# Designing a Minibinder Against TonB

TonB is a bacterial protein that relays energy from the inner membrane to outer-membrane transporters. The target here was a TonB sequence from Pseudomonadota, possibly only part of the protein.

Target sequence: MSFLRSATVLAASLMIALAAHAAPKIVKKVPPDFPAEASKKGISTGVVKAKLVIEADGKVSDVEIVEAEPKRVFDRAVKAALMEWKFEPGEKTSHEVKLVFKNED

Starting binder, 89 residues: PSRREILEMMIEETIEDIILQIILIKIAQKFIKELEEKIRRERKGGEGLEIENVESEEKLKILKAIKKVLIAILKANIIQLKILIYQLQ

A model of the two together, with the target as the first chain:
Amino acid sequence: MSFLRSATVLAASLMIALAAHAAPKIVKKVPPDFPAEASKKGISTGVVKAKLVIEADGKVSDVEIVEAEPKRVFDRAVKAALMEWKFEPGEKTSHEVKLVFKNED
Amino acid sequence: PSRREILEMMIEETIEDIILQIILIKIAQKFIKELEEKIRRERKGGEGLEIENVESEEKLKILKAIKKVLIAILKANIIQLKILIYQLQ
């Protein structure tokens, strides 16, 4: 009996809780179009973090850009693409994804 | 119950705890491996694009922390077992 047994029970309970809460599964991915504005500015890389609202039927109903670097370069392309994504049906939820644009050339 | 009988009971209980720790560590590693594979599959976003599932990455960090705690508990129980065996002699 001891502190060690209590810690063991806590750890096992946390593992069970994490296993019970599955992240929503992406069913359809639509890649963003590379913006012409980025090409004109010689920008080939970027990072966009977005929050999606996923309806019970798996459709994305809203996309909020949380962070973007560079700012206002990839935002529209990312929003347009993410609105076309589909997830497995379930409970209405929100979800964060980070899109990393790498050098194509 | 004699001192020897008490020590033998404590040794048996400690061994049972060690076996449980090993089982839980293996379960944690299985969950970590499965989540890493899911993250890897979902990361592919097409040519020149990577997708990171922020929630899954956080879960992975938590699972790895849980595994580290379980390993520490296992090490503590092994030390306790060594002490109990020494006391029996």

The site had two main parts. The binder's two helices lay against a largely nonpolar target helix, from Leu4 to His21. Between those helices, a short binder strand paired with the target strand running from His95 to Phe101, close to target Lys29, Pro31 and Trp85.

All structures and binding outcomes below were predicted by computer, not measured. Each mutant was made from the best design so far, called the baseline, and compared with it.

## 1. Leu20 to His and Glu47 to Arg

For this mutant, predicted affinity stayed about level with the baseline. Leu20, in the first helix, had packed on target Thr8, whereas histidine found no steady partner. Loop position 47 only grazed target Glu104 with either side chain, so reversing its charge produced no salt bridge.

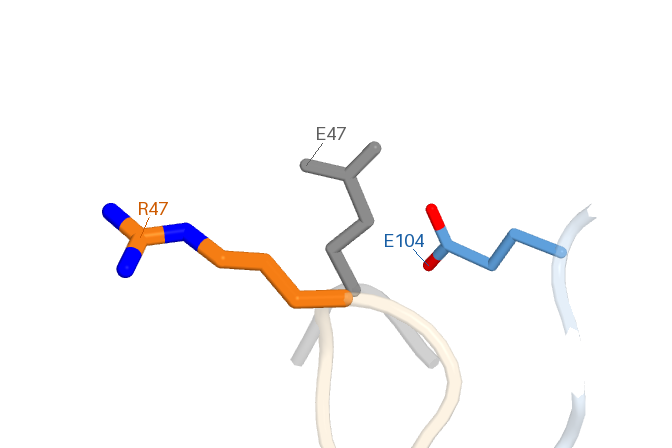
Glu47 to Arg beside target Glu104, with the old side chain gray, the new one orange and target residues blue. Here and below, any dashes link polar atoms that lie close in one sampled model; the discussion ignores those that don't recur across predictions.

## 2. Gln21 to His

This change neither helped nor hurt modelled binding appreciably. Like glutamine, histidine packed on target Thr8 and hydrogen-bonded to it, suggesting that either polar side chain could serve this first-helix position.

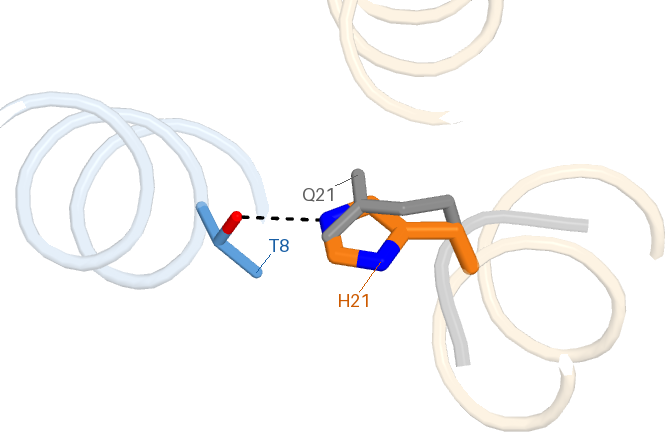
Gln21 to His, with target Thr8.

## 3. Lys44 to Asp

Relative to the baseline, predicted binding remained much the same. This loop residue hydrogen-bonded to target Lys29 through its backbone both before and after, which probably explains why the side chain's charge mattered little.

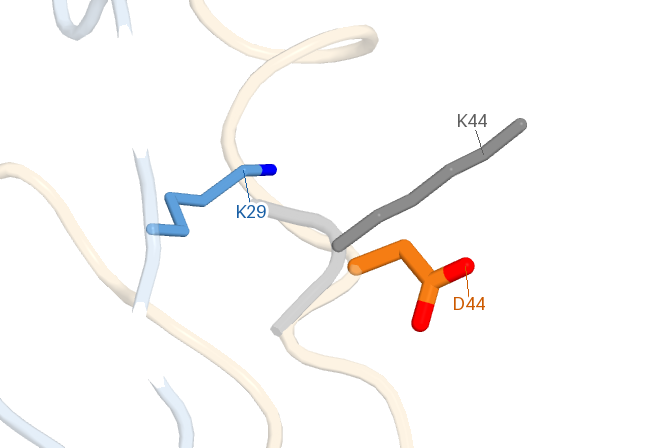
Lys44 to Asp, with target Lys29.

## 4. Gly48 to His and Glu52 to Gln

This mutant was expected to bind about as well as the baseline. His48, just before the binder strand, kept the backbone pairing with target Lys102, added a hydrogen bond there and packed along target residues 102 to 104. Gln52 stayed paired with target Lys98 but, being neutral, lost the salt bridge. Gain and loss may have cancelled, or both may have been minor.

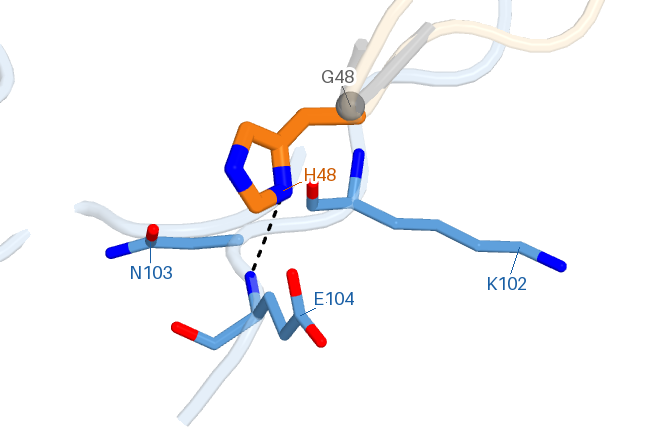
Gly48 to His, with target Lys102, Asn103 and Glu104.

## 5. Glu47 to Pro and Val54 to Pro

For this pair, predicted affinity rose. Pro47 packed on target Glu104, which glutamate had hardly reached. At the start of the second helix, Pro54 gave up valine's backbone hydrogen bond to target Glu96 and its packing on Glu96 and Val97. Elsewhere, binder Arg41 gained a backbone hydrogen bond to target Lys29, and binder Glu52 packed on target Val100.

Proline restricts the backbone, so stiffening near the strand's ends may have outweighed the lost contacts. Neither change was tested alone, and both entered the baseline.

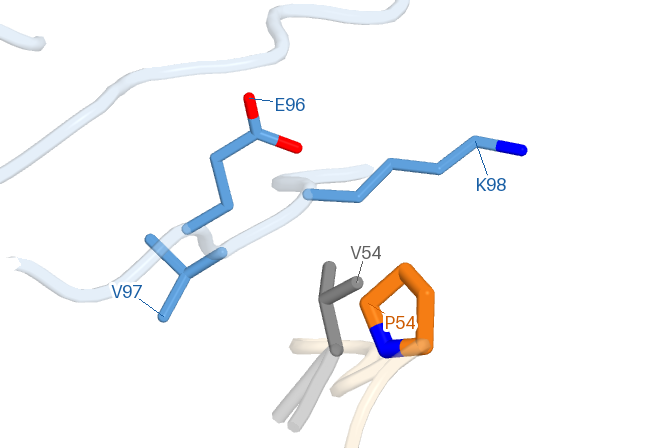
Val54 to Pro, with target Glu96, Val97 and Lys98.

## 6. Leu49 to Phe and Ile51 to Gln

Together, these strand changes hurt modelled binding severely. Phe49 touched the same target residues as leucine: Pro31, Pro32, Leu99 and Phe101. Gln51 still lay on target Trp85, and added packing on Leu99 and a hydrogen bond to Lys29, while binder Arg41 lost its bond to Lys29. A bulky ring and a polar amide may have fitted this hydrophobic patch poorly, but their shares could not be separated.

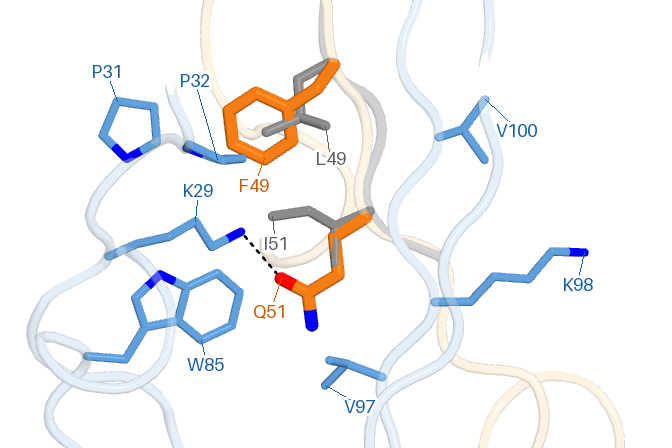
Leu49 to Phe and Ile51 to Gln, with target Lys29, Pro31, Pro32, Trp85, Val97, Lys98 and Val100.

## 7. Ile73 to Leu

Predicted binding improved, and Leu73 was carried forward. In the second helix, isoleucine had packed on target Leu4 and Ala7, while leucine packed on Ala7 and Thr8. Binder Gly48 also gained a backbone hydrogen bond to target Glu104. Leucine branches farther from the backbone and favors helices more, so it may have seated the helices together better.

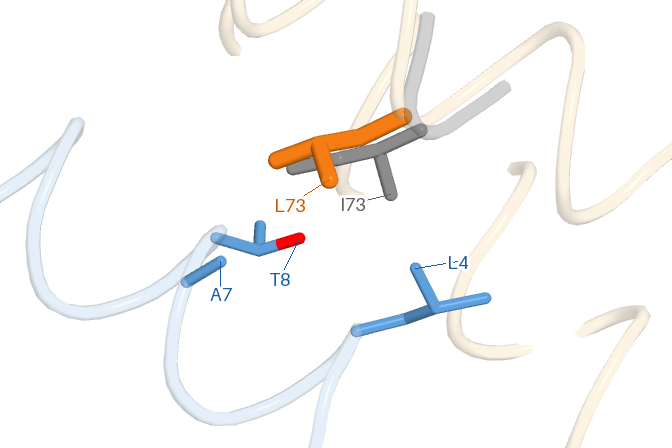
Ile73 to Leu, with target Leu4, Ala7 and Thr8.

## 8. Ser56 to Val

The valine mutant was modelled as a roughly equal binder. Both side chains, early in the second helix, merely brushed target Ala23, so the added hydrophobic surface probably had little to cover. New contacts elsewhere, including binder Phe31 and Lys59 on target Leu18, brought no clear benefit.

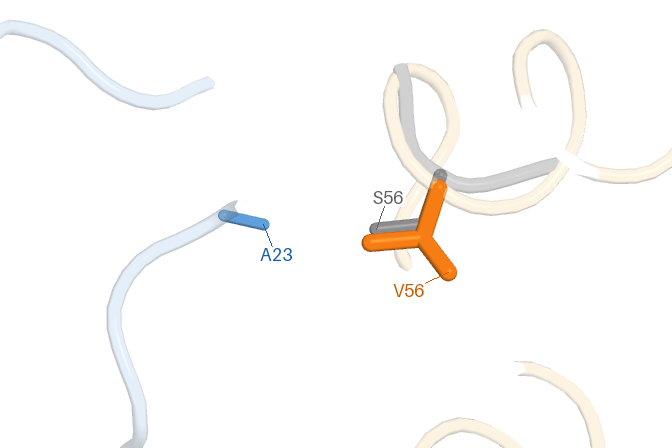
Ser56 to Val, with target Ala23.

## 9. Ser56 to Val and Gln80 to Lys

For this combination, computed affinity held about steady. Val56 again hardly reached target Ala23. Late in the second helix, Gln80 had packed on target Met1, whereas lysine made no lasting contact. Both positions appeared peripheral.

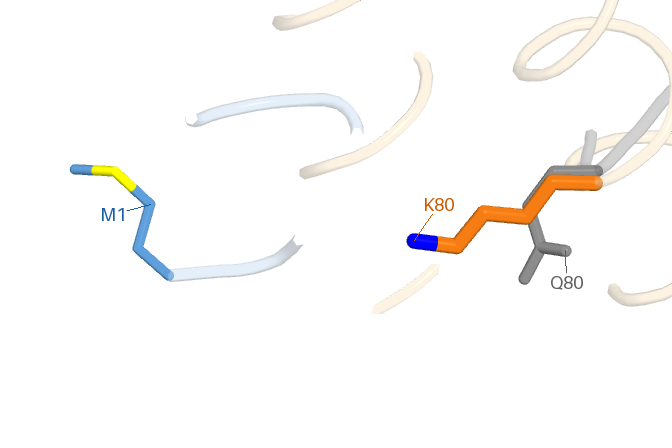
Gln80 to Lys, with target Met1.

## 10. Ile62 to Glu

This change had little effect on predicted binding. Glutamate packed on target Leu18 from the second helix, as isoleucine had. Its methylene groups may have supplied that contact while its charge stayed near solvent.

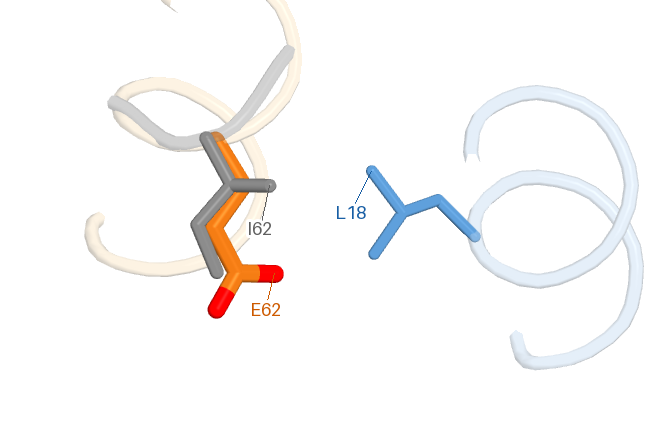
Ile62 to Glu, with target Leu18.

## 11. Lys38 to Phe and Glu55 to Tyr

Modelled binding was essentially unchanged. In the first helix, Phe38 packed on target Ala23 and Lys25, which lysine had only skimmed. In the second, Tyr55 traded glutamate's hydrogen bond to target His95 for packing on target His21 and a bond to its backbone. Binder Asn53 also lost its bond to His95, so losses may have offset the aromatic contacts.

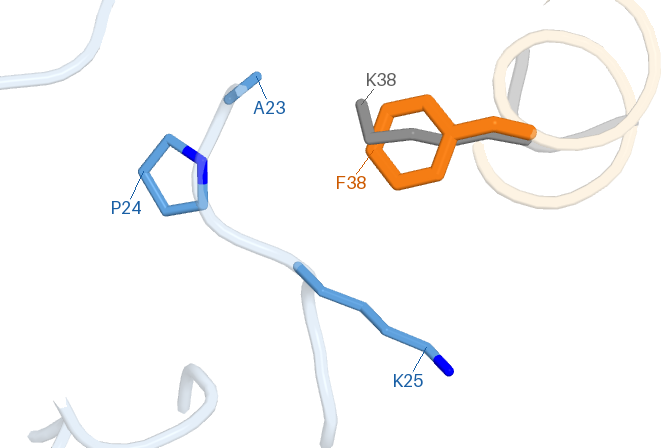
Lys38 to Phe, with target Ala23, Pro24 and Lys25.

## 12. Gln80 to Lys

On its own, Lys80 gave a binder of about the same predicted strength. Packing on target Met1 disappeared again with nothing in its place, suggesting that this contact contributed little.

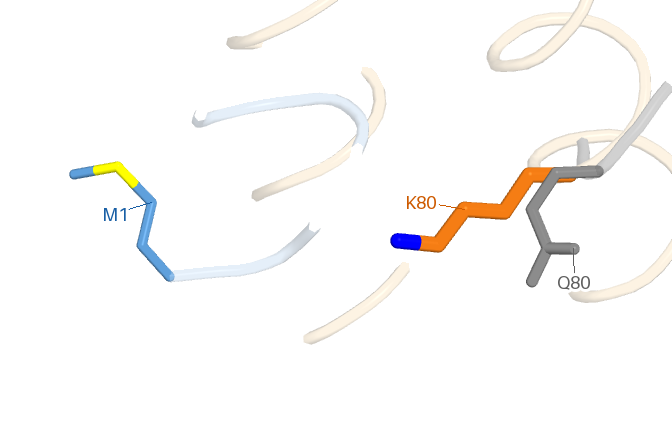
Gln80 to Lys, with target Met1.

## 13. Lys59 to Gln and Gln80 to Lys

For this mutant, predicted affinity increased, and both changes joined the baseline. In the second helix, Gln59 kept lysine's hydrogen bond to the backbone of target His21 and added packing on Leu18. Lys80 left target Met1 and just grazed Leu4, while binder Leu63 gained packing on target Met15.

Since Lys80 alone had been neutral, Gln59 was the likelier cause. Lysine had also reached Leu18 in mutants 8 and 11 without benefit, so the advantage may have lain in making both contacts without a charge.

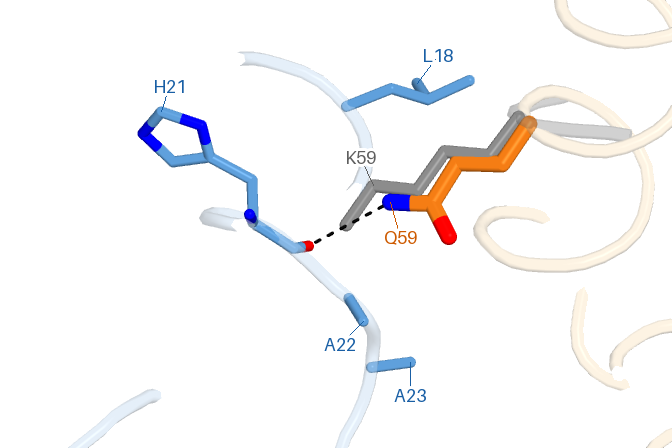
Lys59 to Gln, with target Leu18, His21, Ala22 and Ala23.

## 14. Leu49 to Phe

This single change hurt modelled binding. Phenylalanine retained leucine's packing on target Pro31, Leu99 and Phe101 and added Pro32, so the contacts did not explain the decline. The rigid ring may have fitted less comfortably. The larger drop in mutant 6 hinted that Gln51 was also costly, although that baseline differed.

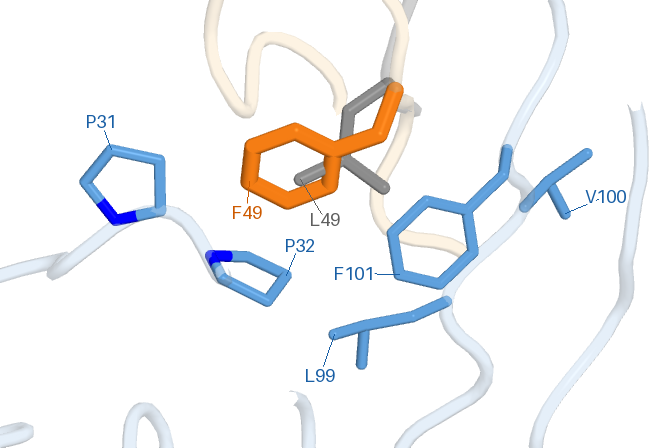
Leu49 to Phe, with target Pro31, Pro32, Leu99, Val100 and Phe101.

## 15. Gly48 to Leu and Gln59 to Ile

Relative to the baseline, predicted binding deteriorated. Leu48 kept the backbone pairing with target Lys102 and added packing on Lys102 and Glu104. Ile59 still packed on target Leu18 but could not hydrogen-bond to the His21 backbone. That loss was a plausible cause, since a large residue at 48 had been tolerated in mutant 4, but neither change was isolated.

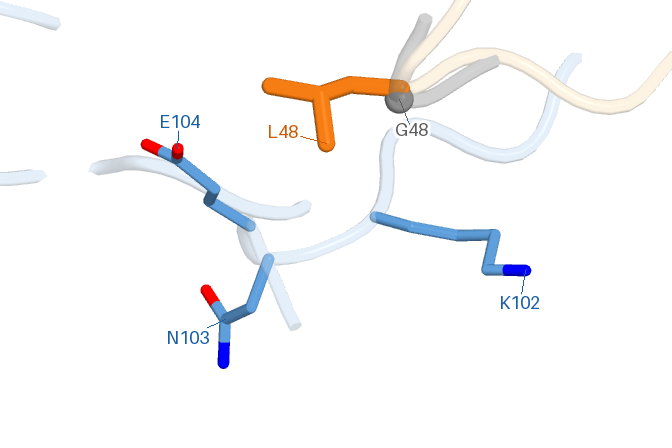
Gly48 to Leu, with target Lys102, Asn103 and Glu104.

## 16. Lys38 to Arg and Leu63 to Phe

This mutant was expected to bind about as tightly as the baseline. Arg38 kept lysine's packing on target Lys25 and added hydrogen bonds to the backbone of Ala23 and Pro24. In the second helix, Phe63 extended leucine's packing on target Met15 and Leu18 to Ala19. Binder Ile66 lost touch with target Ala11, and the added contacts yielded no net gain.

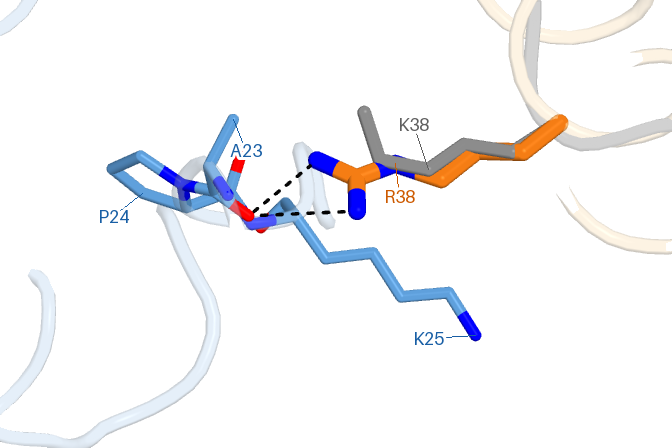
Lys38 to Arg, with target Ala23, Pro24 and Lys25.

## 17. Ala28 to Val and Arg41 to Gln

For these first-helix changes, computed affinity fell. Val28 packed on target Met15, which alanine had scarcely touched. Gln41 kept the backbone bond to target Lys29 and removed a positive charge near target Lys25, seemingly a favorable step. However, binder Leu63 lost target Met15 and binder Ile66 lost target Ala11. Valine may have crowded the helices, though either change could have been responsible.

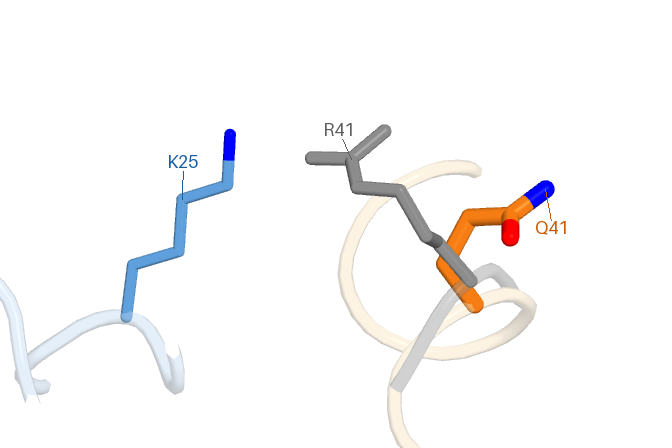
Arg41 to Gln, with target Lys25.

## What the predictions favored

The best design was mutant 13, which carried Glu47 to Pro, Val54 to Pro, Lys59 to Gln, Ile73 to Leu and Gln80 to Lys. It was predicted to bind far better than the start, with a confidently modelled interface.

Final binder: PSRREILEMMIEETIEDIILQIILIKIAQKFIKELEEKIRRERKGGPGLEIENPESEEQLKILKAIKKVLIALLKANIIKLKILIYQLQ

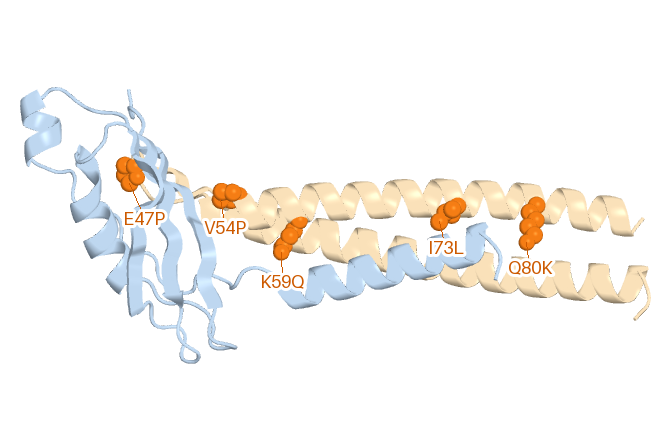
The final complex, with the target pale blue, the binder pale orange and side chains that differ from the start as orange spheres.

Along the target strand, the predictions favored backbone pairing through binder positions 48, 50 and 52, with prolines at 47 and 54 as a pair. Aliphatic Leu49 and Ile51 covered the patch formed by target Pro31, Trp85, Leu99 and Phe101. Binder Glu50 and Glu52 formed salt bridges with target Lys102 and Lys98, though the latter appeared dispensable.

Along the target helix, the favored design presented nonpolar side chains at 24, 63, 66 and 70, with leucine preferred to isoleucine at 73. Position 21 offered a hydrogen bond to target Thr8, and position 59 did best with a neutral polar side chain reaching both Leu18 and the His21 backbone.

The predictions argued against phenylalanine at 49, especially with glutamine at 51, and against Leu48 with Ile59 or Val28 with Gln41. Positions 38, 44, 56, 62 and 80 tolerated the substitutions tried, and extra contacts alone were no reliable guide to stronger predicted binding.